# Editing a minibinder against a YkgJ family cysteine cluster protein

The binder covers a largely hydrophobic surface on the YkgJ family cysteine cluster protein of Dethiosulfatarculus sandiegensis, spanning a helix, an exposed strand edge and the N-terminus. It meets them with strands of its own and two helices. All structures and effects here come from computed predictions, not measurements.

Target sequence: MFGLTKDEIKEMAKASGLAPRDFVVEDRIGRDFQDLLRSINPVFLKTMPGGRRLRLRLNPFGDCIFLGSRGCTLPRRARPIYCRLYPFCFTAEDRLMVLLSDTCLAQKGAGSWHDVIERMGEDETGLRRLFARFKENAREHAEWAAAGGTVDELN

Starting binder, 67 residues: RRTLVFPFLIPDGDNTTLLVIVISRGRVRIIERTFPDDDVPNARDYLRAVRERTGGEVLDPFELASR

Here is the predicted structure of the unmutated complex.
């Protein structure tokens, strides 16, 4: 799970009517996950300054608490950006990457990655715009944390 | 200590590159293979061989909570 930014937490709280303490968990990321994120794109580490991650709370079944019978219960605009990007991300060189997944329905039986993008109803320009917004949010989150910001302040 | 495997596809003009990030014993290794055309099934077959060779567990970084 990638980290949530303060602005994403505020949007989720507004849309859900829940306080952040009801859907956010703070934990520390392990060294293997830090090494992974650095290998993909170091910008992901800006959401986890000092290795401290703000993540979605899971239900007892290991699913996100916002997962309902018809998928995510949050309106799309209030979802964490990494949830909106799934299964896509970008390298530090701004190259599009697709997580190769057995559980992604868009990838089932796909002959090409073009098929995956089309089945997801995405376009690359929209994905790049969404990732640019993620990079801005991550930078601001890191600055807020460095200035003494805490998740308790958002409740 | 388990070997962790994170597979990605990178579009590369008319080709597709499979990029596999392998983390084992605190070391990061990147395996790349470029396929002509956008051949997802062939990339999946190559990934299967990497999993068998490394004994690695394929993980989803979007869903990992406990790592």
């Amino acid at each position: 799970m990638f980290g949530l930014t303060k602005d994403e937490i505020k949007e989720m709280a507004k849309a859900s009517g829940l306080a952040p303490r009801d859907f956010v968990v703070e934990d520390r990321i392990g060294r293997d996950f830090q090494d992974l994120l650095r290998s993909i794109n170091p910008v992901f580490l800006k959401t986890m300054p000092g290795g401290r991650r703000l993540r979605l709370r899971l239900n007892p079944f290991g699913d996100c608490i916002f997962l309902g019978s018809r998928g995510c219960t949050l309106p799309r605009r209030a979802r964490p950006i990494y949830c909106r990007l799934y299964p896509f991300c970008f390298t530090a060189e701004d190259r599009l990457m697709v997580l190769l997944s057995d559980t992604c329905l868009a990838q089932k039986g796909a002959g090409s990655w073009h098929d995956v993008i089309e089945r997801m109803g995405e376009d690359e320009t929209g994905l790049r715009r969404l990732f640019a917004r993620f990079k801005e949010n991550a930078r601001e989150h890191a600055e807020w944390a460095a200035a003494g910001g805490t998740v308790d302040e958002l409740n | 200590r388990r070997t962790l495997v994170f597979p990605f596809l990178i579009p590369d003009g008319d080709n597709t590159t499979l990029l596999v990030i392998v983390i084992s014993r605190g070391r990061v290794r990147i395996i790349e293979r470029t396929f002509p055309d956008d051949d997802v099934p062939n990339a999946r077959d190559y990934l299967r061989a990497v999993r068998e060779r490394t004994g690695g567990e394929v993980l989803d970084p979007f869903e990992l909570a406990s790592r």

Each mutant is compared with the parent sequence, the best design so far, and its edits carry forward only if it does better. Edited positions always belong to the binder.

## 1. F8W

F8, in the first strand, lies against target I40, C89, M97, V98 and L99. Predicted binding after F8W is much weaker. Tryptophan reaches the same residues, but binder P61 loses target L99, suggesting that the larger ring crowds a shared patch.

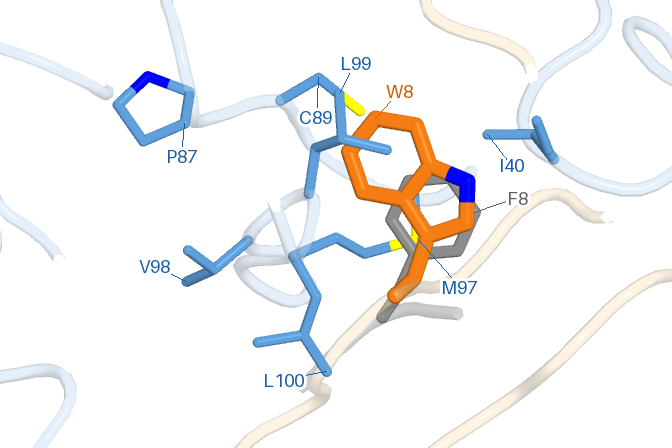
F8W beside target I40, M97 and L99, with the old side chain gray, the new one orange and target residues blue. These views use one predicted model apiece and draw its polar contacts as dashes; the discussion ignores those that don't recur across predictions.

## 2. P61R

P61 begins the second helix, touching target F2, L36 and L99 and hydrogen-bonding to M1 through its backbone. Against the target, the P61R variant is predicted to perform worse than the parent sequence. Arginine only grazes target Y86, L99 and T103; a flexible, charged chain probably suits this hydrophobic spot poorly.

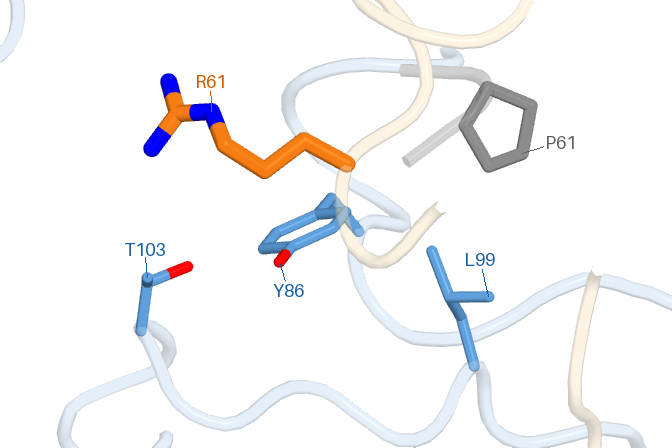
P61R near target Y86, L99 and T103, with the old binder overlaid on the new pose.

## 3. F62V/A65E

F62 rests against target F2, Y82, Y86, P87 and L99, while A65's backbone hydrogen-bonds to R53. For F62V/A65E, modelled binding deteriorates. Valine keeps Y86 and gains a backbone bond to M1, and glutamate merely brushes M1 and R53. Lost aromatic packing is a plausible cause, though either edit could be responsible.

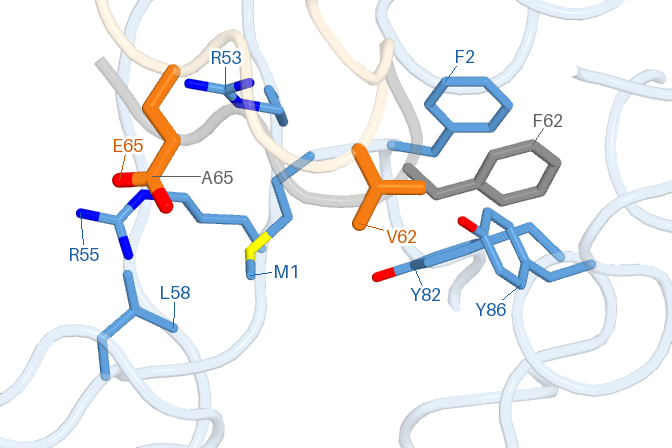
F62V/A65E near target M1, F2, R53, Y82 and Y86.

## 4. D37S

D37 sits in a loop with no lasting target contact. Predicted binding after D37S is stronger, and this mutant becomes the parent sequence. Serine also stays clear of the target, but binder L64 gains target D32 and L36, and A65 gains F33. Any benefit appears indirect.

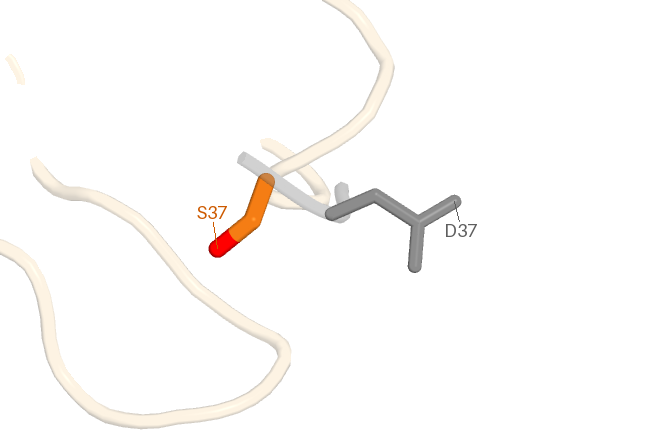
D37S, with no target residue close enough to draw.

## 5. F8V/L9I

F8 touches target I40, M97 and L99; L9 pairs with V98 backbone to backbone and touches L100 and W113. The F8V/L9I variant performs far worse than the parent sequence in the prediction. Isoleucine keeps leucine's contacts, whereas valine loses I40. Position 8 may need a closely matched size, although this pair cannot isolate it.

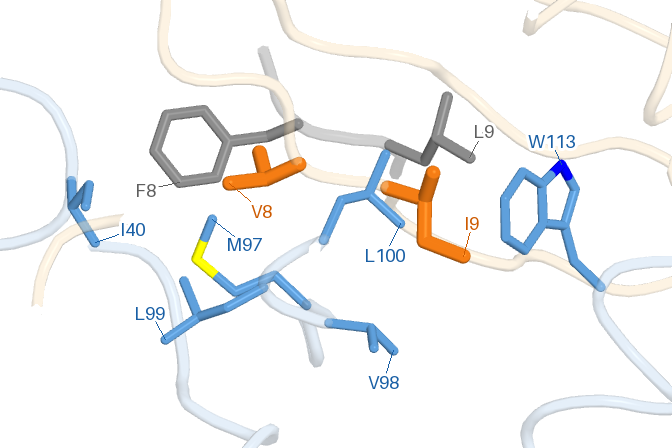
F8V/L9I beside target I40, M97, V98, L100 and W113.

## 6. P61V

P61 nestles among target F2, L36 and L99. With P61V, computed binding deteriorates sharply. Valine retains F2 and L36 but loses L99. Since both a charged and a hydrophobic replacement fare badly, proline's rigid ring may matter for starting the helix.

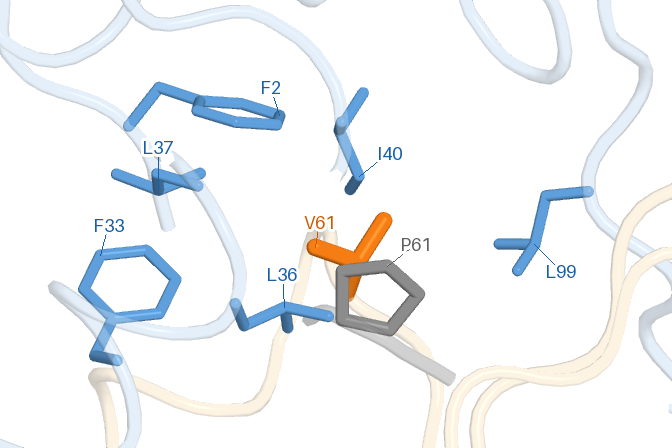
P61V near target F2, L36 and L99.

## 7. L9M

L9 bonds to the backbone of target V98 and lies against L100 and W113. Predicted binding after L9M is weaker. Methionine preserves these contacts, though binder L64 loses target D32 and L36. Its greater flexibility may carry a cost, but the local contacts offer no clear explanation.

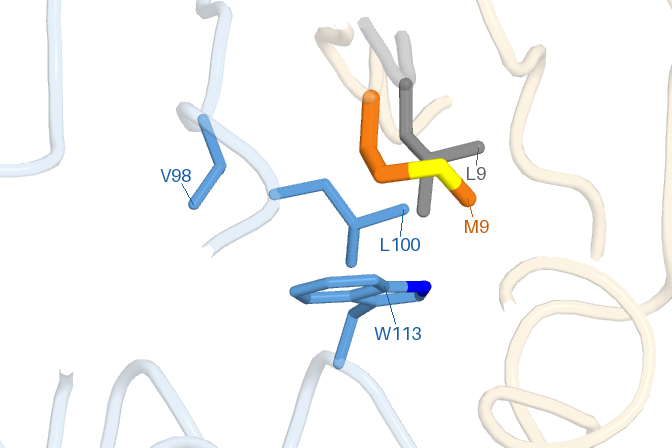
L9M beside target V98, L100 and W113.

## 8. I23V/A65R

I23, in the second strand, meets target D32, D35 and L36; A65 touches M1, F2 and F33 and bonds to R53. The I23V/A65R variant is expected to perform far worse than the parent sequence. The binder settles differently, valine loses D35, and arginine trades alanine's partners for target L67. Both edits give up packing, so either may contribute.

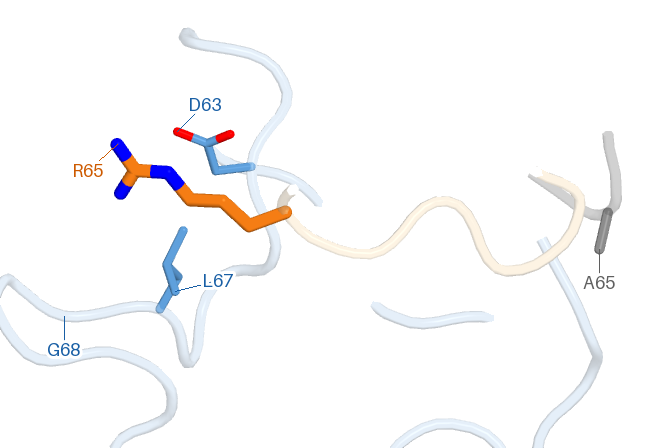
A65R near target D63, L67 and G68, with the old binder overlaid on the new pose.

## 9. L64F

L64, in the second helix, touches target D32, F33 and L36. For L64F, predicted binding persists essentially unchanged, so leucine stays. Phenylalanine keeps D32 and F33 but loses L36. The site seems to accept a larger hydrophobic group without rewarding it.

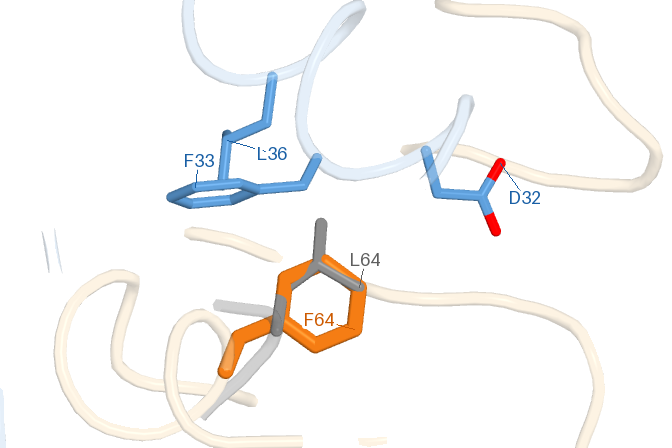
L64F beside target D32, F33 and L36.

## 10. I23V

I23 spans D32, D35 and L36 on the target helix. Modelled binding after I23V alone is much weaker. Valine reaches only D32, and binder L64 loses D32 and L36. Isoleucine's extra carbon probably helps seat the sheet against the helix, and its removal could account for mutant 8.

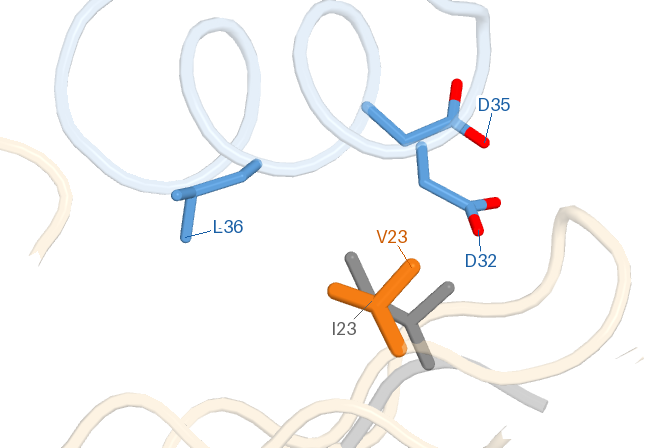
I23V beside target D32, D35 and L36.

## 11. I21V/I23V

I21 touches target L36 and S39, next to I23 on D32, D35 and L36. The I21V/I23V variant is predicted to perform far worse than the parent sequence. V21 loses S39 and V23 loses D35. Shorter side chains likely loosen the packing, but I23V is so costly alone that I21V's share is unknown.

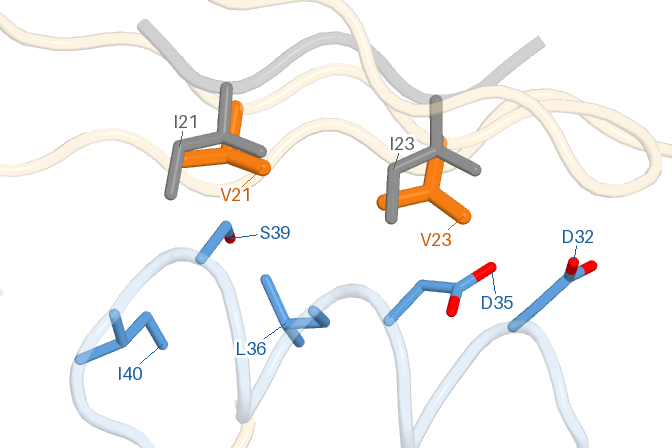
I21V/I23V along target D32, D35, L36, S39 and I40.

## 12. T16A

T16, in the second strand, just brushes target W113. With T16A, predicted binding deteriorates. Alanine makes no lasting contact, and binder L64 and A65 lose some of theirs. Threonine favors strands more than alanine does, so its role may be structural.

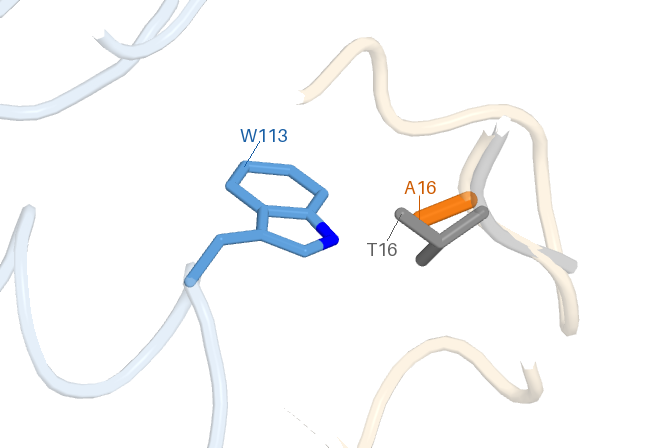
T16A near target W113.

## 13. I10V/A65R

I10 lies against target R95 and M97; A65 touches M1, F2 and F33 and bonds to R53. Computed binding after I10V/A65R is weaker. Valine keeps both partners, while arginine only skims target G62 and neighboring binder L64 loses its packing. Arginine may be too large here, though it is never tested alone.

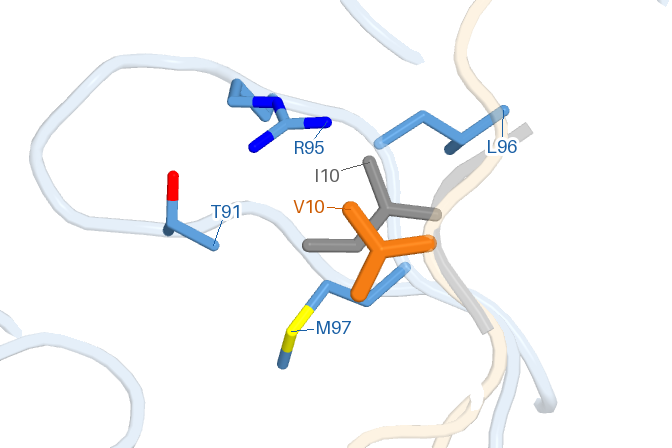
I10V beside target T91, R95, L96 and M97.

## 14. I10Q/P61V

I10 touches target R95 and M97, and P61 touches F2, L36 and L99. The I10Q/P61V variant performs far worse than the parent sequence in the model. Both new residues keep those partners, so contacts do not explain the drop. P61V alone is similarly costly, leaving glutamine's effect unresolved.

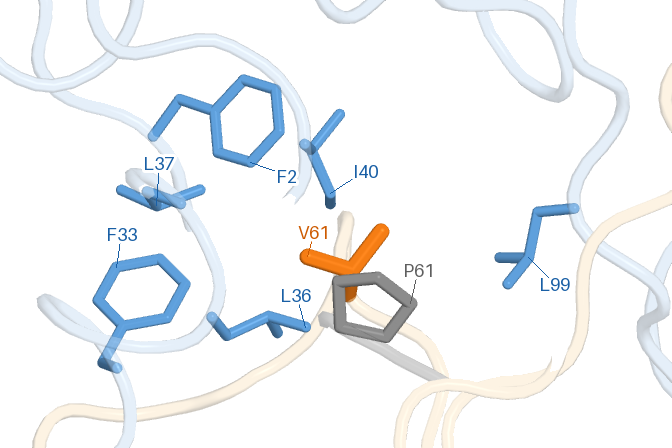
P61V among target F2, L36 and L99.

## 15. I30R/S66R

I30, in the third strand, has no persistent target contact, and S66 grazes target M1. For I30R/S66R, predicted binding improves, and both edits join the parent sequence. R30 hydrogen-bonds to the backbone of target S39, while R66 only brushes M1 and G62. Binder E32 gains a salt bridge to target R95. These polar links may outweigh R30's proximity to the like-charged R95, but neither edit is isolated.

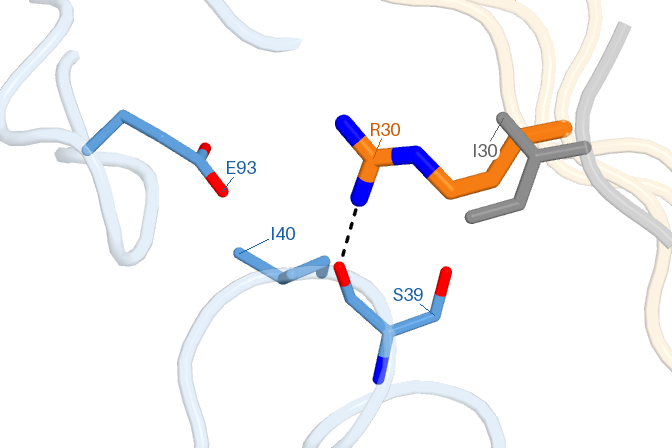
I30R near target S39, I40 and E93.

## 16. L19V/V28K

L19 lightly touches target M97, and V28 rests on D35. Predicted binding after L19V/V28K is much weaker. V19 loses contact, and lysine meets S39 instead of pairing with the acidic D35. The binder repositions and its F8 loses target I40 and L99, suggesting that one or both edits disturb how the sheet sits.

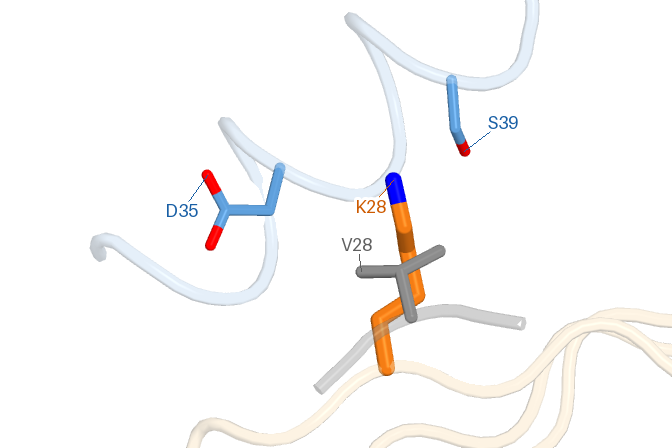
V28K near target D35 and S39.

## 17. P41L/F62Y

P41 is a loop residue without stable target contact; F62 touches target F2, Y82, Y86 and L99. The P41L/F62Y variant is predicted to perform on par with the parent sequence and is not kept. L41 remains unengaged, while tyrosine preserves the packing and adds a hydrogen bond to Y82's backbone. The aromatic ring seems to matter more than the hydroxyl.

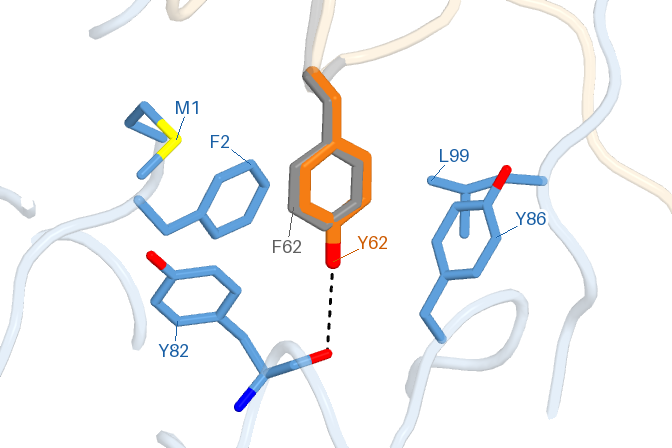
F62Y among target F2, Y82, Y86 and L99.

## 18. L9F/N42S

L9 pairs with target V98 and touches L100 and W113, while loop residue N42 has no regular partner. With L9F/N42S, modelled binding improves, and both edits are kept. Phenylalanine retains leucine's contacts and serine reaches target K108. Binder P11 gains L96, V98 and W113, although P7 loses L100. A broad, rigid ring may fill this patch better, but the credit cannot be divided.

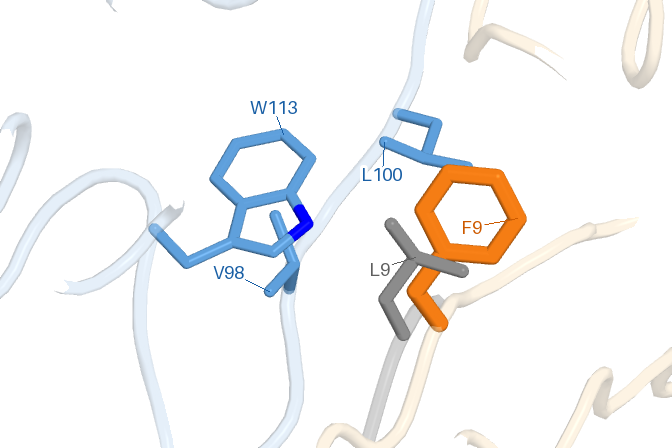
L9F beside target V98, L100 and W113.

## What this target wants from a binder

The best design carries L9F, I30R, D37S, N42S and S66R. It is predicted to bind far better than the start, with a confidently modelled interface.

Final binder: RRTLVFPFFIPDGDNTTLLVIVISRGRVRRIERTFPSDDVPSARDYLRAVRERTGGEVLDPFELARR

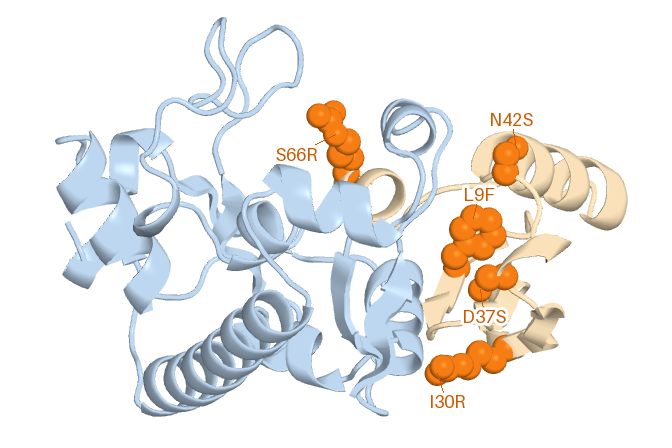
The final complex, with the target pale blue, the binder pale orange and side chains that differ from the start as orange spheres.

Along the target's strand, the predictions favor backbone pairing with V98, phenylalanine at binder position 8 against I40, M97 and L99, and a bulky hydrophobic residue at 9 against L100 and W113. On the target helix they favor isoleucine at 23, flanked by I21 and V28. Near the target's N-terminus they favor proline at 61, an aromatic ring at 62, leucine or phenylalanine at 64 and probably a small residue at 65.

At the rim, the favored design uses polar side chains, with binder R30 bonding to target S39 and E32 pairing with R95. The predictions argue against resizing F8, shortening I23, replacing P61, methionine at 9 and alanine at 16, and more tentatively against long charged residues at 28 or 65.